Interviewer: The starting design is a 66-residue minibinder: GRRRMLRILLPSAIRILKNITFKDEDMAKAAARLLELYEEYEESGEEDVDEDELFEALIEFHEFLR
Its target is a DinB-like domain-containing protein from Chloroflexota: MNAQIQEFWNLNRMYVQLRDELMLALSDQDLSYSPGGDNPSLGELCRELGETQYAYAQSFKTFEVDFSYRTNDDGYLTSVAKLQAWYTQLDAELEAALEAVTDDDVANKQMERGGYQVPVHISLDILREALLIFYGKVSVYAKAMGLPLTQTWQDWIG

Backbone model:
């Protein structure tokens, strides 16, 4: 793995730990919660996160991020176990995609993002920010629901 | 909450925006505004910057990153 991508990957487990702690705290019924209005359900947020990670993993093959991917599987809206299994698969797919990125790709290629470009490894910083923004949204949902999240969640996110 | 996310996301956002090749003019303007506020934040040692304005600029920039 390229050295800059390896640095991202070594830290990625720490950021993803909060996602996995969230899955352990949820029941299937919790996934239907929405604070109302046009807000998505918690399950829709969790499915969107998976779709986002899929899009990034594919982008390392094409050097363009395509956010049009949607799963046809509404089981992600009603099953925490299904989300957990999917996230495990998505993590393995992202790792495999990152292993295929060369030093030449990092040094010389740009990731196309629709209105702007970044170096290939900087695209991973944007994926990390998408994860952090997801946590910010979930924090609001969890407080409204009275969902008991871990002390680490409260310390890092709020 | 919002202020903790500001502290986490701000250094990351600055790293990202310094590496962007812009094509969208509105995105470039949002990035320039965020950088201007960040530089004031760094110069003042955090005492004289409107954190709400900085947070709003950060969020506006992030609307383009998706």
């Amino acid at each position: 793995m390229n050295a800059q991508i390896q640095e991202f990957w070594n830290l990625n487990r720490m950021y993803v730990q909060l996602r996995d702690e969230l899955m352990l705290a949820l029941s299937d019924q919790d996934l239907s919660y929405s604070p109302g209005g046009d807000n998505p359900s918690l399950g829709e947020l969790c499915r969107e996160l998976g779709e986002t990670q899929y899009a990034y993993a594919q982008s390392f093959k094409t050097f363009e991020v395509d956010f049009s991917y949607r799963t046809n599987d509404d089981g992600y809206l009603t099953s925490v176990a299904k989300l957990q299994a999917w996230y495990t698969q998505l993590d393995a797919e992202l790792e495999a995609a990152l292993e295929a990125v060369t030093d030449d790709d990092v040094a010389n290629k740009q990731m196309e993002r629709g209105g702007y470009q970044v170096p290939v490894h900087i695209s991973l910083d944007i994926l990390r920010e998408a994860l952090l923004i997801f946590y910010g949204k979930v924090s609001v949902y969890a407080k409204a629901m009275g969902l008991p999240l871990t002390q680490t969640w409260q310390d890092w996110i709020g | 909450g919002r202020r903790r996310m500001l502290r986490i996301l701000l250094p990351s956002a600055i790293r990202i925006l310094k590496n962007i090749t812009f094509k969208d003019e509105d995105m470039a303007k949002a990035a320039a505004r965020l950088l201007e506020l960040y530089e004031e934040y760094e110069e003042s040692g955090e005492e004289d910057v409107d954190e709400d304005e900085l947070f709003e600029a950060l969020i506006e920039f992030h609307e383009f990153l998706r």
How does the binder sit?

Designer: Every structure and binding effect here is inferred by computation, not observed. The binder's first helix lies along a target helix: L9 and I16 meet target I122, I126 and L132, while S12 hydrogen-bonds to target E129 and R15 forms a salt bridge with target D125. In the following loop, T21 and K23 pair backbones with target Q117 and G115. From the third helix, H62 reaches target E129 and L65 rests against target Y116. This is our first parent sequence, and any design that improves on the parent replaces it.

Interviewer: Does M5L weaken or strengthen binding?

Designer: It strengthens predicted binding. In the first helix, methionine only grazes target L132, whereas leucine settles against it. Binder I8, I20 and F22 also gain contacts, though a few others go. The branched, less flexible side chain probably suits this hydrophobic patch. M5L joins the parent sequence.

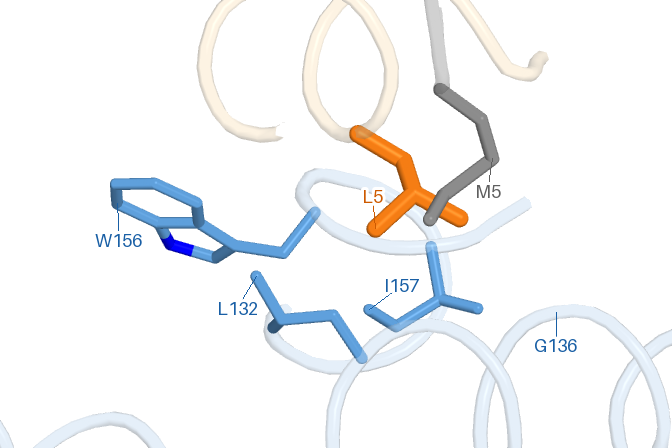
M5L near target L132, G136, W156 and I157, with the old side chain gray, the new one orange and target residues blue. In every panel, a dashed line is a polar contact in that particular model; the text follows the consensus of the predictions, so the two can differ.

Interviewer: Compare R66F with the parent sequence: which binds more tightly?

Designer: The parent, by a wide predicted margin. At the binder's C-terminus, arginine lies against target F67. Phenylalanine keeps that contact, adds target I126 and A130, and makes a backbone hydrogen bond to target R113. But binder L5, L9 and I16 each lose a contact, so fitting the ring may dislodge the first helix.

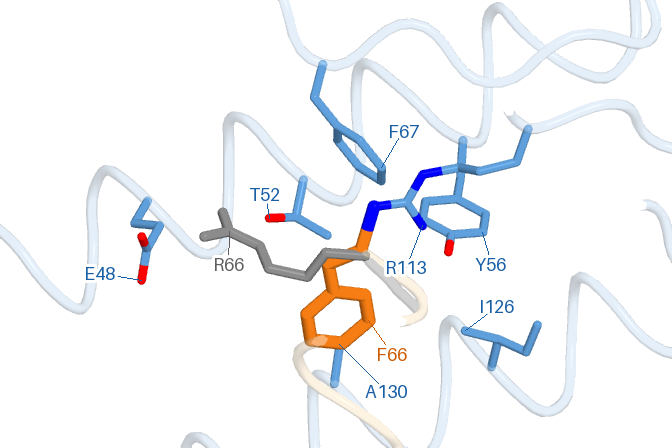
R66F among target residues including F67, R113, I126 and A130.

Interviewer: What verdict would you give G1P?

Designer: Unfavourable; predicted binding goes down. Either residue at the binder's N-terminus only brushes target I157 and G158, but binder R4 stops resting against target D155. Proline's rigidity may interfere with how the helix begins, though the contacts explain little.

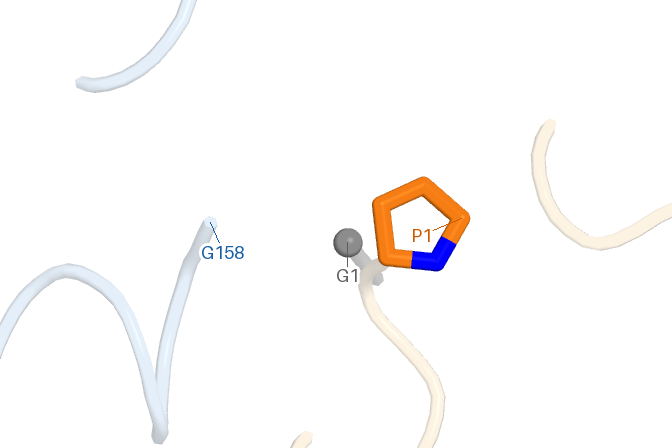
G1P beside target G158.

Interviewer: Does L58Q strengthen binding?

Designer: No, modelled binding gets much weaker. This third-helix leucine only skims target I133, and glutamine only skims target E129, which hardly accounts for the drop. Leucine may help hold the binder's own helices together, a job a polar amide does poorly.

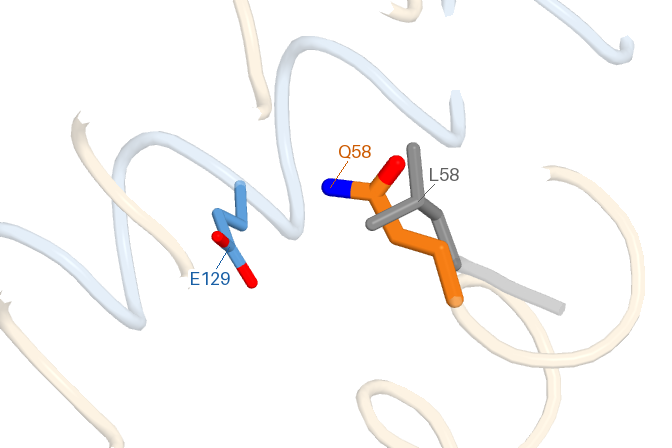
L58Q near target E129.

Interviewer: Say whether I20D hurts or helps.

Designer: It hurts predicted binding badly. In the loop after the first helix, isoleucine nestles against target Y116 and V118. Aspartate finds no lasting contact, and binder R15 and N19 lose their hold on target I122. A carboxylate is costly to strip of water, and these side chains probably offer little in return.

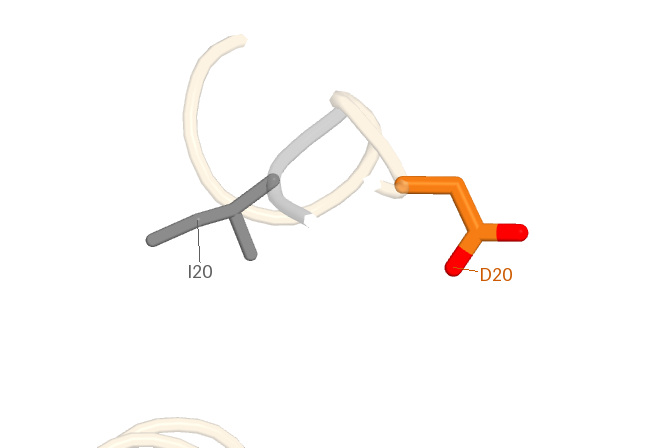
I20D, with the old binder laid onto the new pose and no target residue close enough to draw.

Interviewer: Assess whether I20Q, an uncharged swap there, damages binding.

Designer: It does; predicted binding again suffers heavily. Glutamine only grazes target Y116, Q117 and V118. Binder I16 and N19 lose contacts, despite gains by F55 and R66. Since both polar replacements fare poorly, I infer that the site needs a hydrophobic side chain, and avoiding charge is not enough.

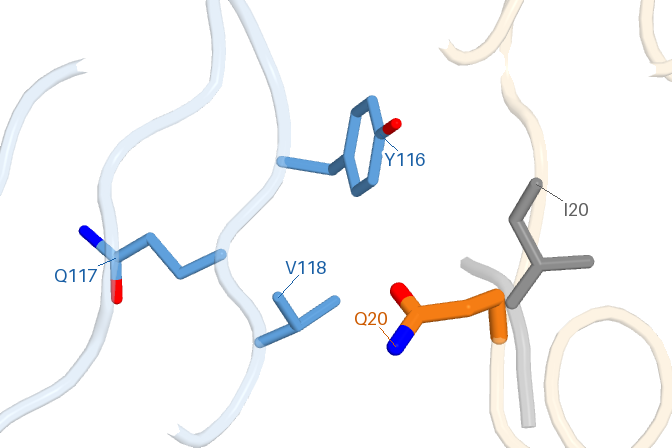
I20Q near target Y116, Q117 and V118, with the old binder laid onto the new pose.

Interviewer: Does A13G+F22Y weaken or strengthen binding?

Designer: It greatly weakens it in the prediction. Position 13, in the first helix, loses its backbone hydrogen bond to target E129. In the loop, phenylalanine leans on target Y116, which tyrosine hardly reaches. Glycine can loosen a helix and a hydroxyl can disturb a snug fit, but the two effects can't be separated here.

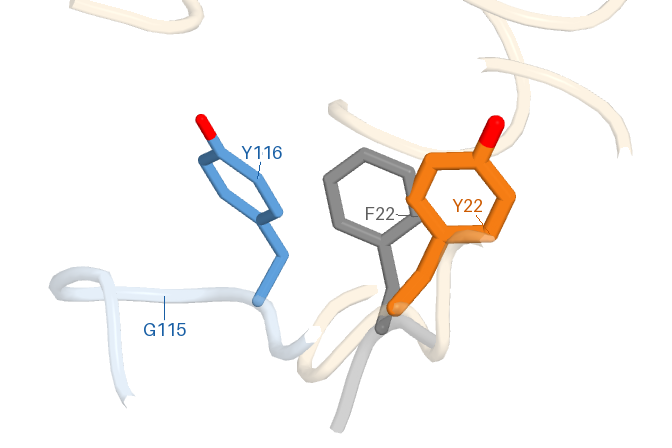
F22Y beside target G115 and Y116.

Interviewer: Which binds more tightly, L5F+T21N or the parent sequence?

Designer: The parent is predicted to, by far. Phenylalanine extends leucine's contact with target L132 to target Y135, G136 and I157, while binder R4 slips off target D155. Asparagine keeps threonine's backbone bond with target Q117. The ring may crowd the site, or the loop may miss threonine's preference for an extended backbone. Either swap could be responsible.

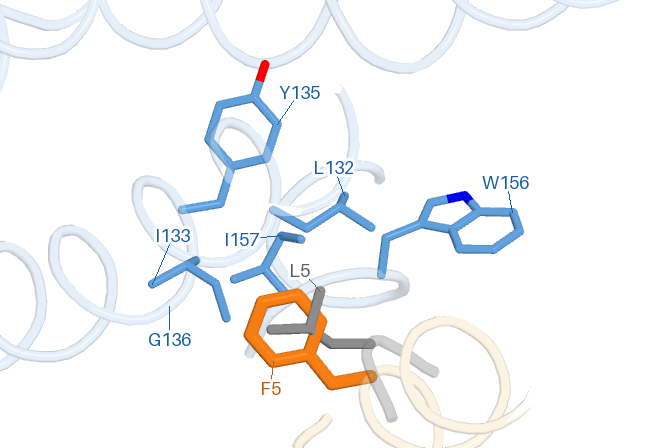
L5F among target residues including L132, Y135, G136 and I157.

Interviewer: What is your verdict on N19M?

Designer: Neutral; computed binding is about flat. At the end of the first helix, both side chains lie against target P119 and I122. Binder S12 gains a hydrogen bond to target R128, while A13 loses its backbone bond to target E129. The position seems to accept polar or nonpolar chemistry, and the parent keeps N19.

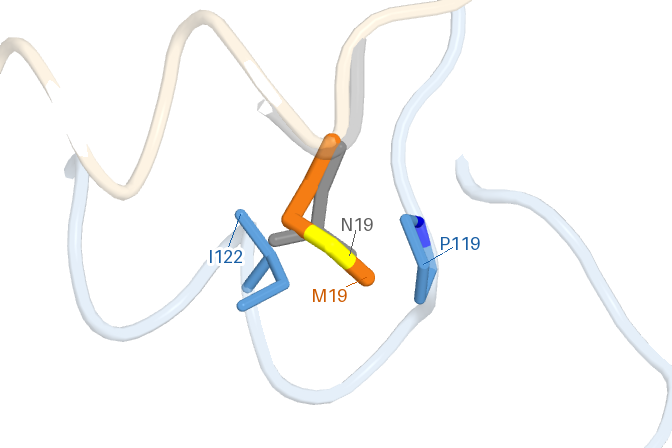
N19M against target P119 and I122.

Interviewer: Does L65K strengthen binding?

Designer: No, it is expected to get weaker. Lysine preserves leucine's contacts with target Y116 and I126 and its backbone bonds to target R113 and Y116. It even adds a salt bridge with target E129. However, binder S12 and A13 lose their hydrogen bonds to that glutamate, so the new charge may compete with its existing partners.

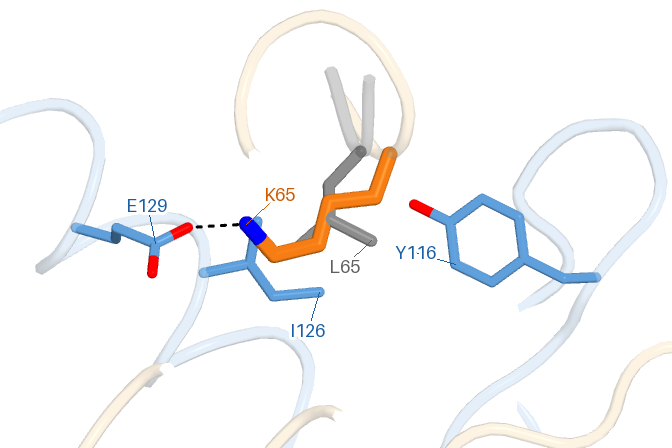
L65K with target Y116, I126 and E129.

Interviewer: Does L9I+E63I hurt or help?

Designer: It hurts a great deal, by prediction. Leucine 9 spans target E129, L132 and I133, whereas isoleucine just grazes E129, and binder L5 and I8 also lose target L132. In the third helix, E63I removes a salt bridge with target K137. Isoleucine branches closer to the backbone and may fit poorly at 9, but either loss could matter.

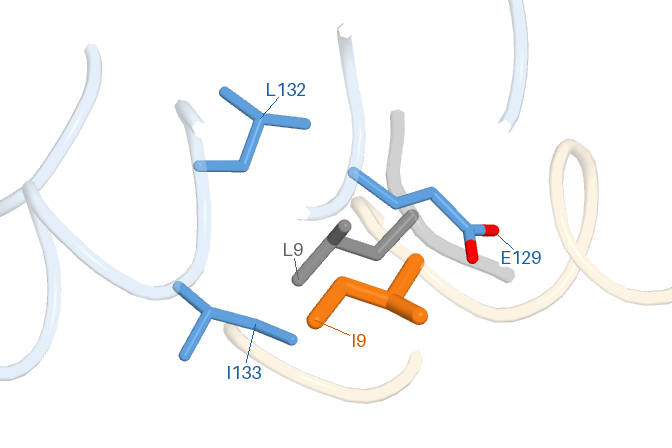
L9I near target E129, L132 and I133.

Interviewer: Assess whether L9F+S12A damages binding.

Designer: It does, and the predicted damage is large. Phenylalanine touches the same target residues as leucine. Alanine still meets target E129 but has no hydroxyl to hydrogen-bond with it. Binder R4 and I8 lose contacts too. Extra bulk, the missing bond or both could be the cause.

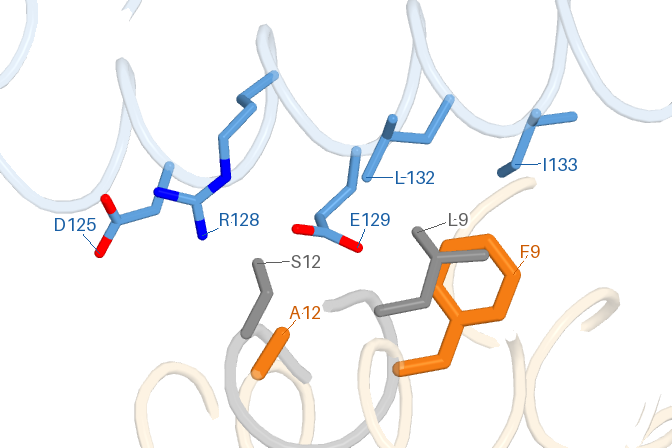
L9F+S12A near target residues including E129, L132 and I133.

Interviewer: Does R15Y weaken or strengthen binding?

Designer: Neither; predicted binding is roughly steady. This first-helix arginine touches target I122 and forms a salt bridge with target D125, but sits near the like charge of target R128. Tyrosine lies against both I122 and D125. Giving up an attraction and a repulsion together may even out. R15 stays.

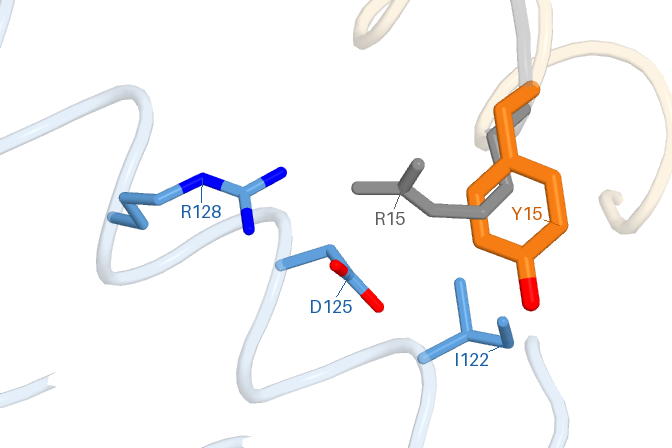
R15Y with target I122, D125 and R128.

Interviewer: Compare L6I+R66Q with the parent sequence: which binds more tightly?

Designer: The L6I+R66Q design, in the prediction. Neither leucine nor isoleucine at 6, in the first helix, keeps in touch with the target. Glutamine 66 retains arginine's contact with target F67 and adds a hydrogen bond to target Y56, although binder I16 loses target E129 and E63 loses its salt bridge. A neutral amide may suit this spot better than a charge or a ring, but L6I could contribute through the fold. Both swaps enter the parent sequence.

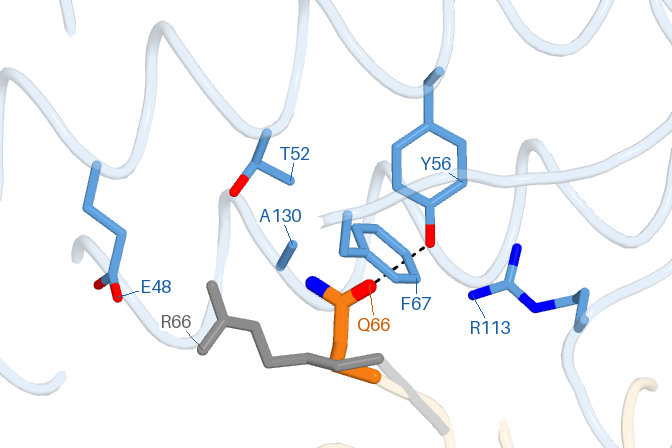
R66Q among target residues including T52, Y56, F67 and R113.

Interviewer: What verdict would you give R2F+L58V?

Designer: Unfavourable; modelled binding falls. Near the start of the first helix, phenylalanine reaches target G136 and V140, where arginine has no stable partner. Neither residue at 58 engages the target. Given L58Q, I suspect that leucine supports the fold, but this pairing cannot clear R2F.

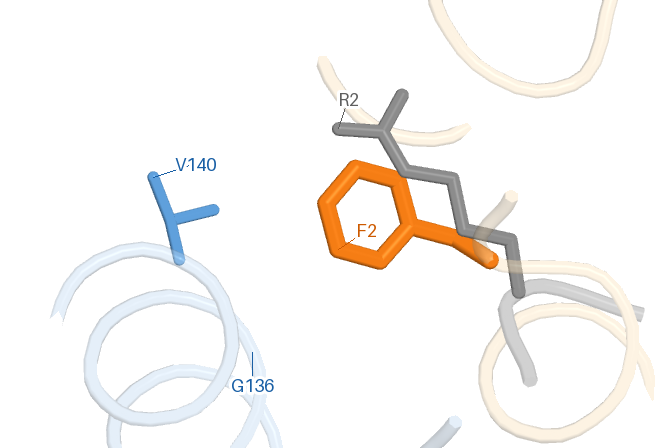
R2F beside target G136 and V140.

Interviewer: Does L35I strengthen binding?

Designer: No, predicted binding gets weaker. Position 35, in the second helix, stays clear of the target with either residue. Binder R2, I16 and F55 actually gain contacts, so the interface doesn't explain the result. Isoleucine's shape may fit less well within the binder.

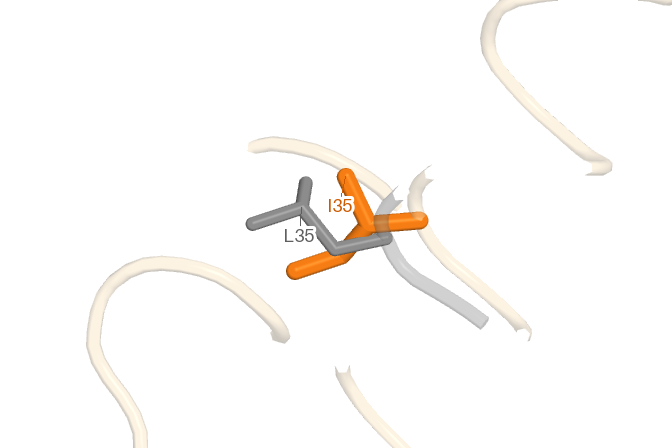
L35I, with no target residue close enough to draw.

Interviewer: Which design is best overall?

Designer: M5L+L6I+R66Q, which has a confidently modelled interface and is predicted to bind far better than the starting design.
Its sequence is: GRRRLIRILLPSAIRILKNITFKDEDMAKAAARLLELYEEYEESGEEDVDEDELFEALIEFHEFLQ

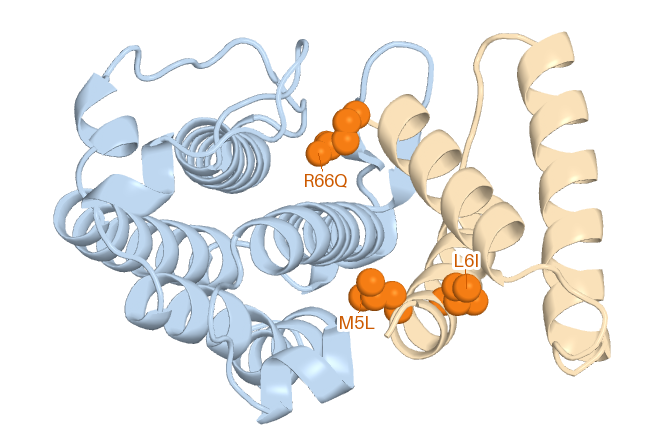
The whole final complex, with the target pale blue, the binder pale orange and side chains that differ from the start as orange spheres.

Interviewer: So what does this target want from a binder?

Designer: The predictions favour hydrophobic side chains along the target helix: binder I8 and L9 against target L132, I16 against target I122 and I126, and I59 against target I133. Leucine is preferred to methionine at 5, although its own contact doesn't persist in the final model. Target E129 takes hydrogen bonds from binder S12 and H62.

Around target Y116, they favour nonpolar I20, F22 and L65, with the evidence clearest at 20, while binder T21 and K23 pair with the target's backbone. At 66, glutamine bonding to target Y56 looks best, though it appears only alongside L6I. Binder positions 15 and 19 seem more tolerant.

They argue against polar residues at 20 or 58, lysine at 65, phenylalanine at 66, proline at 1 and isoleucine at 35. Above all, they favour preserving the existing fit, since an added ring or salt bridge can gain contacts locally while the design loses predicted binding overall.